Edits to a minibinder against the putative N-acetyltransferase YjaB

The target, YjaB from Planctomycetaceae (possibly one domain of it): MIRRFTDNDITEVGQIWLEASLIAHDFVSADFWQADHEVMVSELLPGANGYVHETEGTIDGFVLVAPQQRSNYMGALFVSPQRQGRGIGTQLLDHIKALRGSLTTSVYKQNQRTVEFYKSRDFQVVGESVCEHTGCEEYELEWTGNPDQPRVS

The starting binder, a 90-residue minibinder: SEIEKALDKILKKGAKATEEELKRVRKKLLKWAEENIDEDPEGVMRILRKYYRKVKKQVEKVKNNPEALRLWEAFLRFIGLLINMLKRNQ

Predicted complex (target, then binder):
Amino acid sequence: MIRRFTDNDITEVGQIWLEASLIAHDFVSADFWQADHEVMVSELLPGANGYVHETEGTIDGFVLVAPQQRSNYMGALFVSPQRQGRGIGTQLLDHIKALRGSLTTSVYKQNQRTVEFYKSRDFQVVGESVCEHTGCEEYELEWTGNPDQPRVS
Amino acid sequence: SEIEKALDKILKKGAKATEEELKRVRKKLLKWAEENIDEDPEGVMRILRKYYRKVKKQVEKVKNNPEALRLWEAFLRFIGLLINMLKRNQ
Repeated sequence: MIRRFTDNDITEVGQIWLEASLIAHDFVSADFWQADHEVMVSELLPGANGYVHETEGTIDGFVLVAPQQRSNYMGALFVSPQRQGRGIGTQLLDHIKALRGSLTTSVYKQNQRTVEFYKSRDFQVVGESVCEHTGCEEYELEWTGNPDQPRVS
Repeated sequence: SEIEKALDKILKKGAKATEEELKRVRKKLLKWAEENIDEDPEGVMRILRKYYRKVKKQVEKVKNNPEALRLWEAFLRFIGLLINMLKRNQ
């Protein structure tokens, strides 16, 4: 079940972000992600806009979005490592696709599983960059909308 | 822009900037980014990256002052995370 993120969700969402980052981005030190987690929980998640996926009262994934304006930037999308492989990421992504006409995102090149996830969901590589925060190389990915998948809110 | 003026002002303070002043600017930056990301996502990202680089230089300038270093490194991490949250889902 997908519902709006609220500040009551900060602890669970922050933990998912940390656990998923530690596993998927192990090419960056755990101390780096733990320091990021502290800033996320205390300064960036309060008042954030987004959606959570719940199964039987437990949050198992989330996506952060721009405020109410129609923007093509998709924020963070993370699924609990213990709950991956169950279509949660696809459900969250489809929810956002229904709200936006196109989406852009960046994914670390070393996170090939996530690169393949987005490519399998009709994103295409449109560029490359270096993340200034981590120093790691990224693909820039774009979903341009599709007549059989168009959604706008 | 008013956010750039606030960022330039705090950067000019350098090691004299207090923790409260730096946190206040970070809150303004977050609010500004949220309010503008829909209408001008590339402009928001350009400003965030511009000031990430300027704060990184500020960190280098205060590296021999442990208290200022801690505060400016936290600022740098905040901007880097904000950039990642607006571009990234992992």

The site on the target included a helical face where nonpolar Val39, Met40 and Leu44 lay among acidic Asp36 and Glu43. Nearby were a loop from Ala66 to Tyr73 and another bearing Glu132 and His133. All structures and binding effects described here were computed, not observed in experiments. Each mutant was made from and compared with the working design, the best one so far, and its edits were dropped unless stated otherwise.

The first mutant combined F78R and M85Y, and predicted binding was far weaker. In the binder's fourth helix, Phe78 had rested against target Val39, Glu43 and Leu44, and Met85 against target Met40 and Leu44. The mutant could not be placed reliably on the target. Adding a charge and a bulky polar ring to this largely nonpolar surface may have disrupted it, but neither edit could be blamed individually.

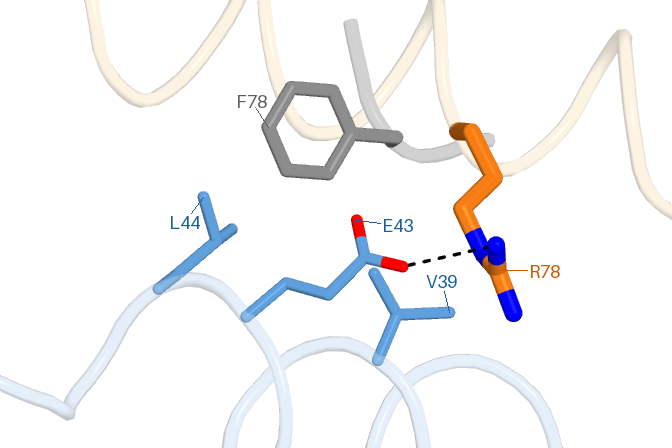
F78R with target Val39, Glu43 and Leu44; the old side chain is gray, the new one orange and the target's residues blue. These views use one predicted model apiece and draw its polar contacts as dashes; the discussion ignores those that don't recur across predictions.

Q58M, in the third helix, was predicted to be neutral. Neither glutamine nor methionine made a lasting contact with the target, which probably explains why the change in polarity went unnoticed.

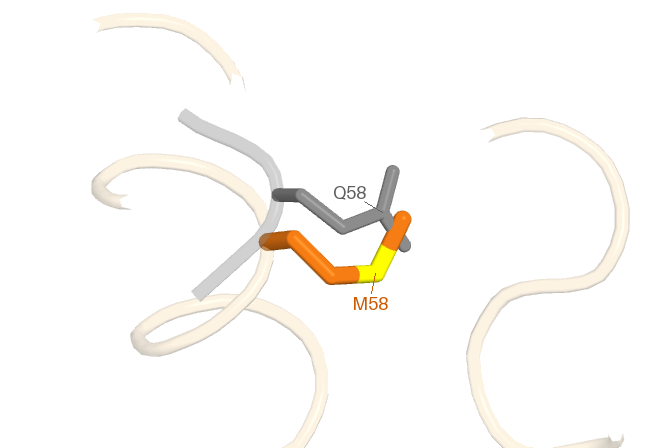
Q58M, with no target residue near enough to be drawn.

With R53K and F78I together, computed binding went down sharply. Binder Arg53, in the third helix, had formed a salt bridge with target Glu132, which the shorter lysine did not keep. Ile78 still touched target Val39 and Glu43 but no longer reached Leu44. Either loss could have contributed.

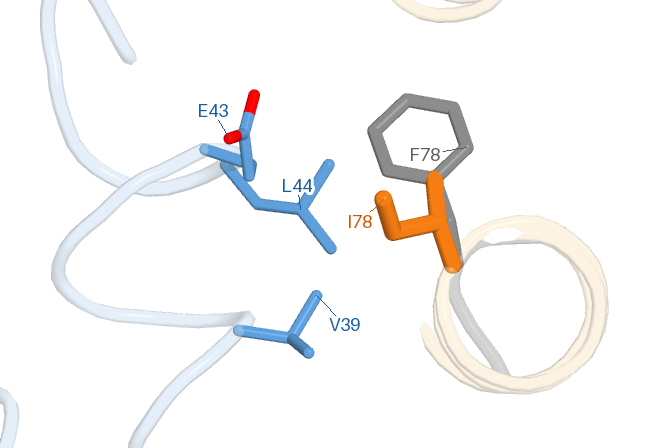
F78I beside target Val39, Glu43 and Leu44.

The pair L81F and Q90R ranked much worse. Binder Leu81, in the fourth helix, had nestled among target Asp36, Val39, Met40 and Leu44, whereas phenylalanine missed Met40. The binder's terminal Gln90 had hydrogen bonded to target His25 and Asn111, but arginine found no stable partner. The whole binder also shifted, so the damage could not be localized.

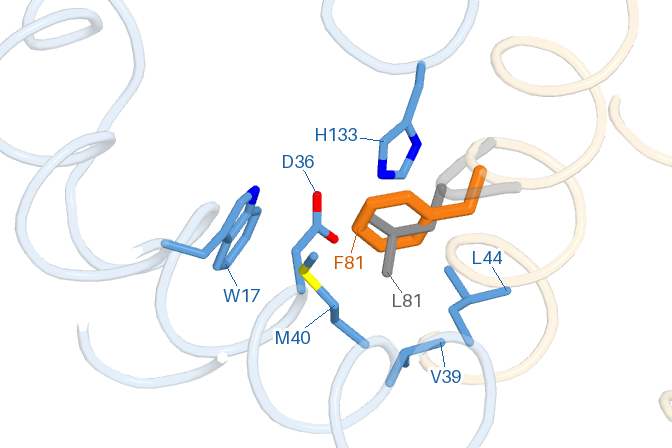
L81F among target residues including Asp36, Val39, Met40 and Leu44.

R26M and E34Y, both in the second helix, made predicted binding far stronger. Met26 lay against target Glu43, where Arg26 had formed a salt bridge, and binder Lys23 took over the charge pairing. Tyr34 kept the glutamate's contact with target Pro67 and added a hydrogen bond from its own backbone to target Gln68. Binder Leu82 also gained contact with target Leu44. The credit could not be divided between the edits, and both were carried into the working design.

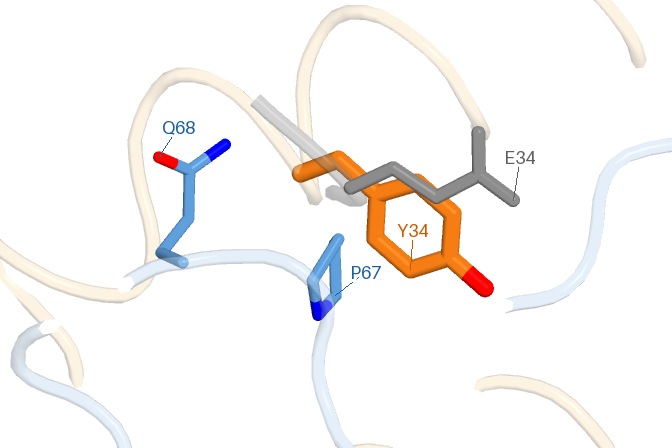
E34Y next to target Pro67 and Gln68.

Combining K23L with L81V was computed to be highly unfavorable. Leucine at binder position 23 gave up the salt bridge to target Glu43 and only grazed it. The shorter Val81 kept target Asp36 and Leu44 but lost Val39 and Met40. The cost plausibly came from the missing charge pair, the poorer filling of the nonpolar patch, or both.

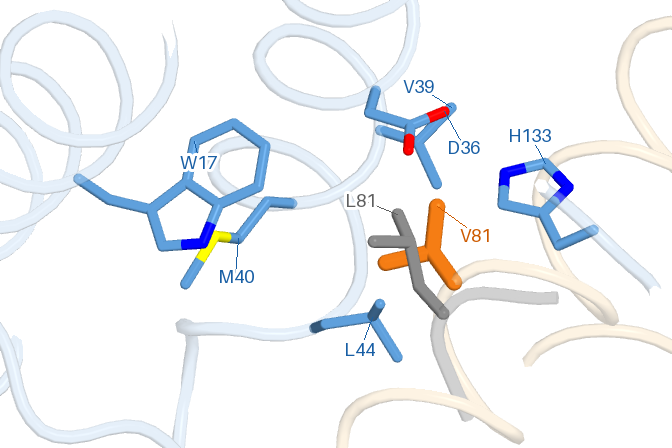
L81V with target Asp36, Val39, Met40, Leu44 and their neighbors.

R77M, in the fourth helix, was predicted to be strongly deleterious. Arg77 had laid its chain along target Ala35, Val39 and His133, while forming a salt bridge with Asp36 and a hydrogen bond to the backbone of Phe32. Methionine touched all the same residues but could make neither polar interaction. This single edit suggested that the position needed arginine's charged, hydrogen-bonding tip as well as its length.

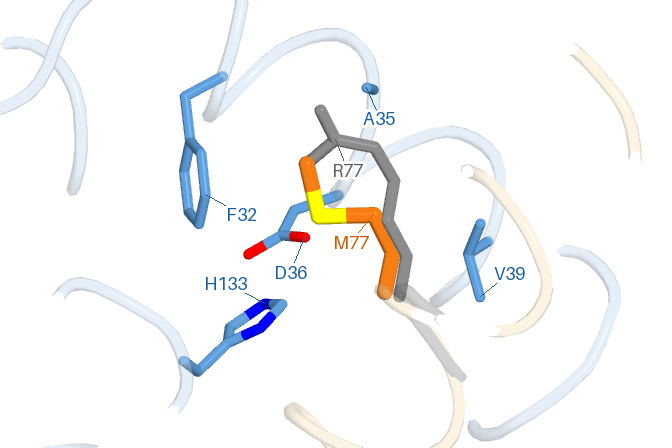
R77M alongside target Phe32, Ala35, Asp36, Val39 and His133.

The mutant carrying E19K and M26R ranked worse. Binder position 19, in the second helix, stayed clear of the target with either charge. Arg26 recovered its salt bridge to target Glu43, but binder Lys23 lost its own, so one charge pair merely replaced another. This pointed toward methionine at 26, although an indirect effect of E19K could not be excluded.

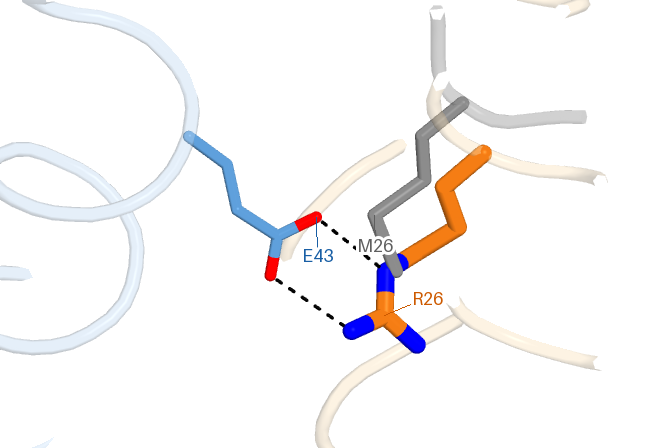
M26R beside target Glu43.

Computed binding went up with L30K. In the working design, Leu30 of the second helix had only brushed target Glu43 and Leu44. Lysine formed hydrogen bonds to the backbone of target Glu43 and Pro46, where a helix gives way to a loop. Carbonyl oxygens are often exposed at such helix ends, and a flexible amine probably suited them better than a nonpolar group did. Binder Asp38 also gained a hydrogen bond to the backbone of target Arg70. The edit joined the working design.

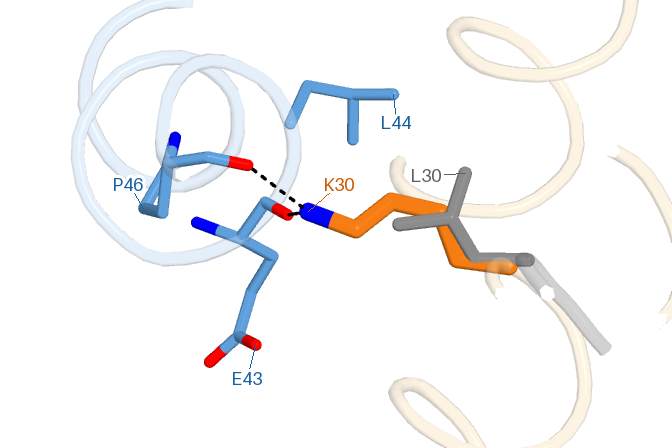
L30K near target Glu43, Leu44 and Pro46.

For A74L with F78L, predicted binding was much weaker. The larger Leu74, in the fourth helix, made contact with target Glu38 and Val39, where alanine had scarcely reached Val39. Leu78, however, touched only target Val39, giving up the ring's contacts with Glu43 and Leu44. Binder Leu81 also lost target Met40, so the pair may have unseated the helix from the nonpolar patch.

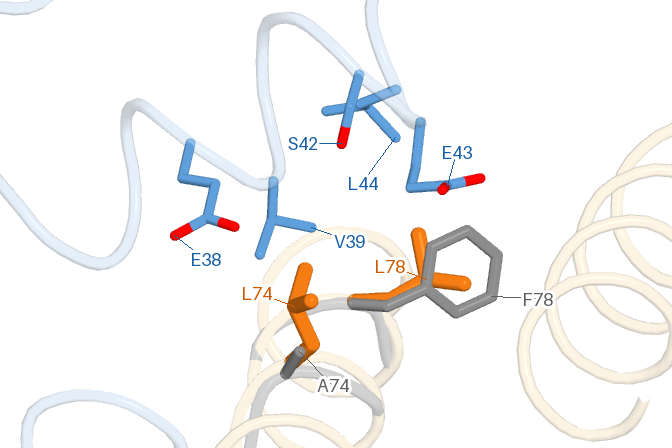
F78L and A74L with target Glu38, Val39, Ser42, Glu43 and Leu44.

F78V alone was computed to be unfavorable. Valine still touched target Glu43 and Leu44 and added Val39, so its own contacts did not explain the result, though binder Met26 and Arg53 lost their partners. Since every mutant lacking Phe78 had fared worse, the broad aromatic ring probably supported the interface in a way its replacements did not.

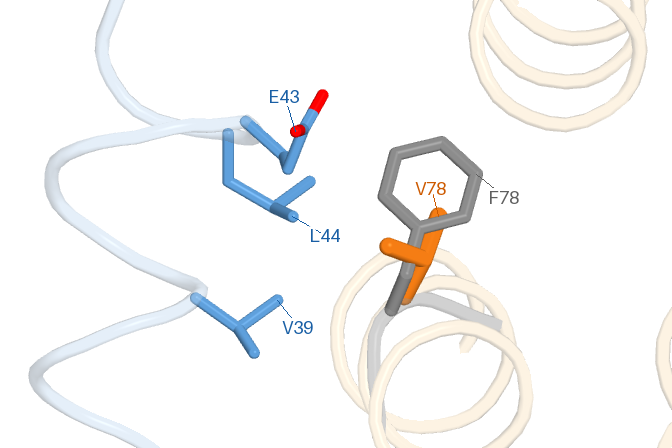
F78V against target Val39, Glu43 and Leu44.

R77K together with G80V sent computed binding far down. Lys77 preserved the salt bridge to target Asp36 but lost the hydrogen bond to the backbone of Phe32, as methionine had. Val80, in the same helix, pressed against target Glu132 and His133, where glycine had only skimmed His133, and binder Tyr52 lost its hold on that histidine. Charge alone may have been insufficient at 77, or valine may have crowded the loop.

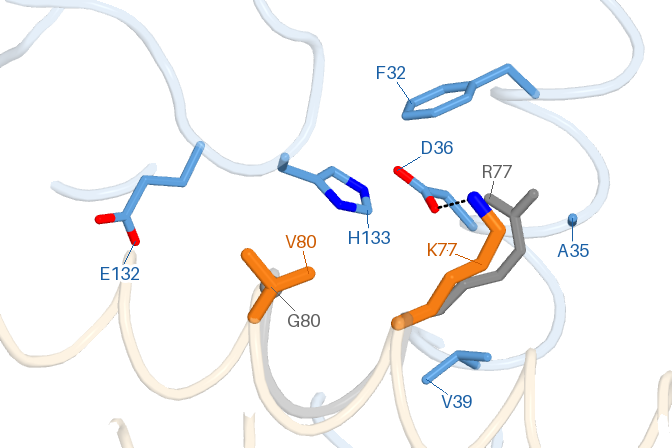
R77K and G80V with target residues including Phe32, Asp36, Glu132 and His133.

R53Y ranked about the same as the working design. Tyrosine lost the salt bridge to target Glu132 and hardly met that residue, but binder Arg49, a helical turn away, formed a bridge instead. The glutamate apparently could be served from either position. In hindsight, this made F78I the likelier source of the loss when it was paired with R53K.

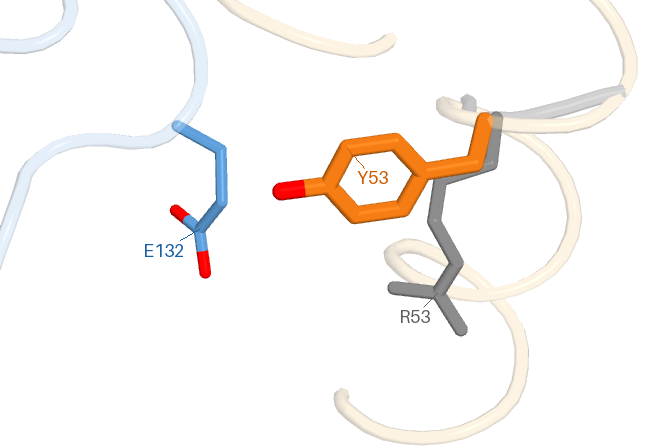
R53Y next to target Glu132.

The combination of L81M and N84Q was predicted to be deleterious. Met81 retained all of leucine's partners and added target His133. Binder Asn84, in the same helix, had lain loosely near target Tyr73, Gly75, Tyr108, Cys131 and His133, whereas glutamine settled against Cys131. These contacts offered no clear explanation, although binder Tyr52 again lost target His133.

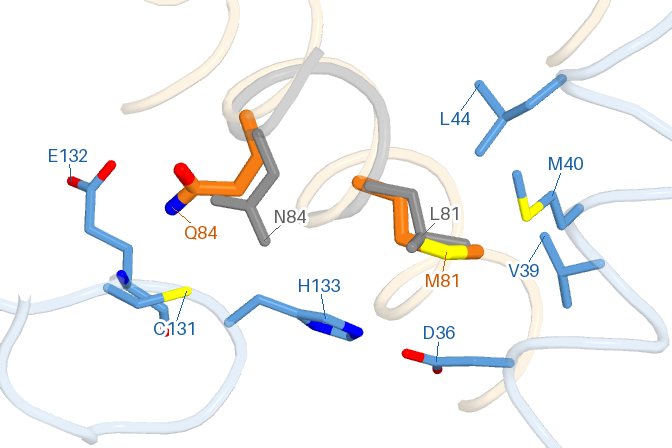
L81M and N84Q with target residues including Met40, Leu44, Cys131 and His133.

Q90N left predicted binding essentially unchanged. The binder's last residue no longer held the contacts it had made in the starting design, and asparagine made none either. Shortening an unengaged side chain presumably cost little.

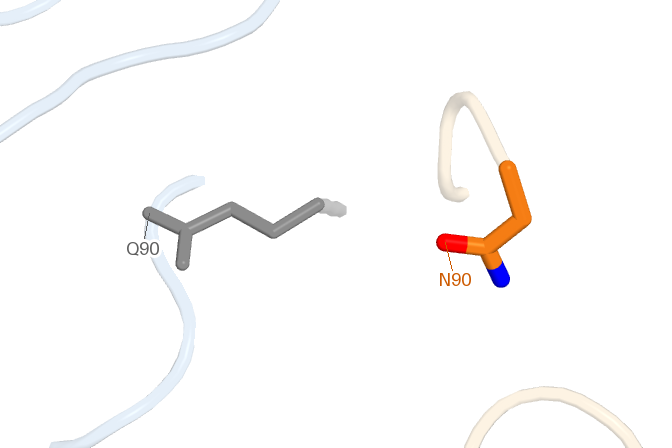
Q90N, with the old binder overlaid on the new pose and no target residue close enough to draw.

With L81K, predicted binding was far weaker. Lysine stayed in touch with target Asp36 and Leu44 but lost Val39 and Met40, and it formed no salt bridge with the aspartate. Placing a charge in this nonpolar patch was probably costly. Together with the phenylalanine, valine and methionine mutants, this single edit suggested that leucine offered the best mix of size, shape and hydrophobicity.

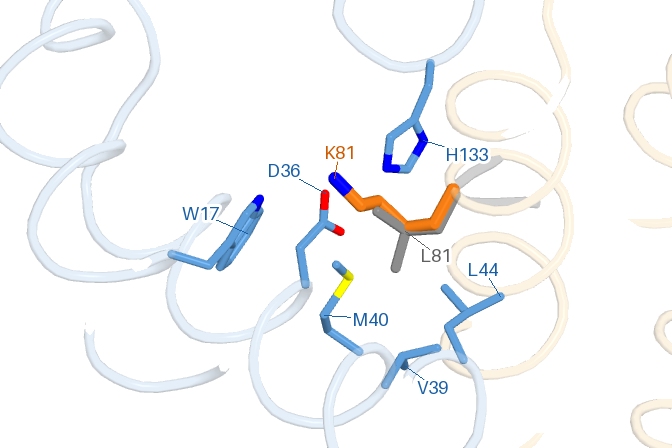
L81K among target residues including Asp36, Val39, Met40 and Leu44.

The reversion Y34E was computed to be neutral. Glutamate kept the contact with target Pro67, while the hydrogen bond from the binder's backbone to target Gln68 disappeared. Tyrosine was therefore dispensable in this setting. That made R26M the more probable source of their joint gain, though it was never tested alone.

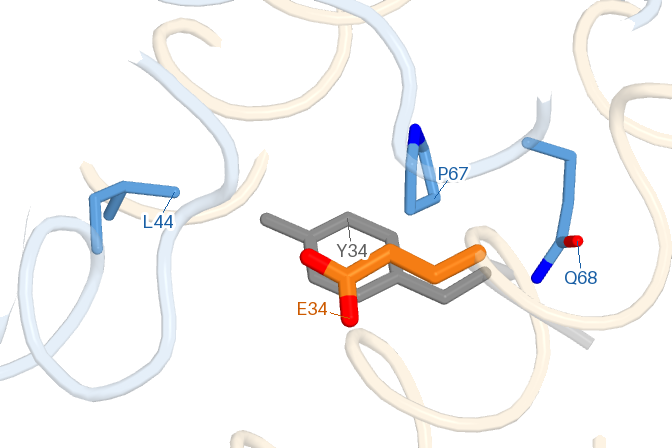
Y34E near target Leu44, Pro67 and Gln68.

L82V paired with N84S ranked far worse. Binder Leu82 had leaned on target Leu44, which the shorter valine only just reached. Ser84 made a hydrogen bond from its backbone to target Tyr73, but binder Tyr52 lost its contacts with target Glu132 and His133. Thinner coverage of Leu44 and a looser hold on that loop were both plausible causes.

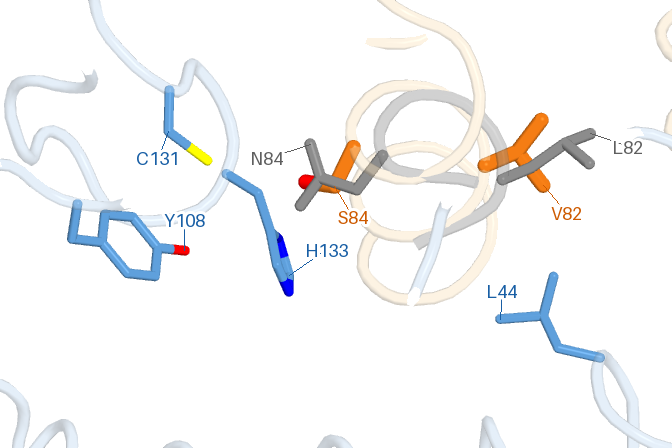
N84S and L82V with target Leu44, Tyr108, Cys131 and His133.

The best design overall carried R26M, E34Y and L30K. It ranked far better than the starting binder, and its interface was modelled with confidence.

Its sequence was: SEIEKALDKILKKGAKATEEELKRVMKKLKKWAYENIDEDPEGVMRILRKYYRKVKKQVEKVKNNPEALRLWEAFLRFIGLLINMLKRNQ

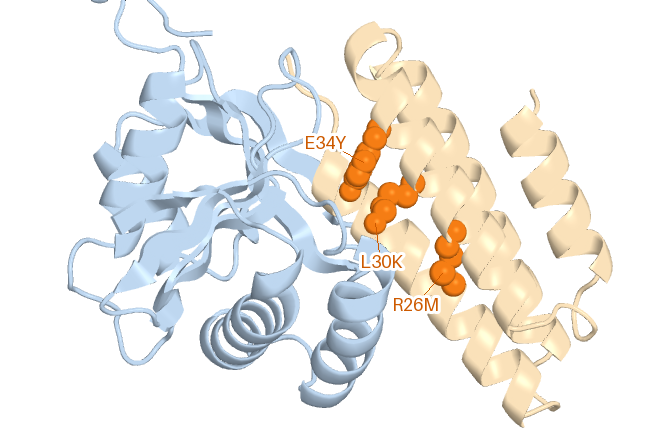
The final complex, with the target pale blue, the binder pale orange and the side chains that differ from the start as orange spheres.

The predictions favored a binder anchored by its fourth helix. Single edits supported arginine at 77, engaging target Asp36 and the Phe32 backbone, an aromatic phenylalanine at 78 over target Glu43 and Leu44, and leucine at 81 against target Val39, Met40 and Leu44. Binder Leu82 and Met85 extended this nonpolar surface, though they were changed only in pairs. In the second helix, the predictions favored lysine at 30 to reach the target's backbone, and probably methionine at 26 beside target Glu43. They also leaned toward keeping binder Tyr52 against target His133, a contact lost in several poorer mutants, and an arginine near target Glu132. Binder positions 34, 53, 58 and 90 tolerated the single edits tried. The changes to avoid, by these predictions, were shrinking the nonpolar anchors, putting a charge among them, and giving up the polar interactions of binder Arg77.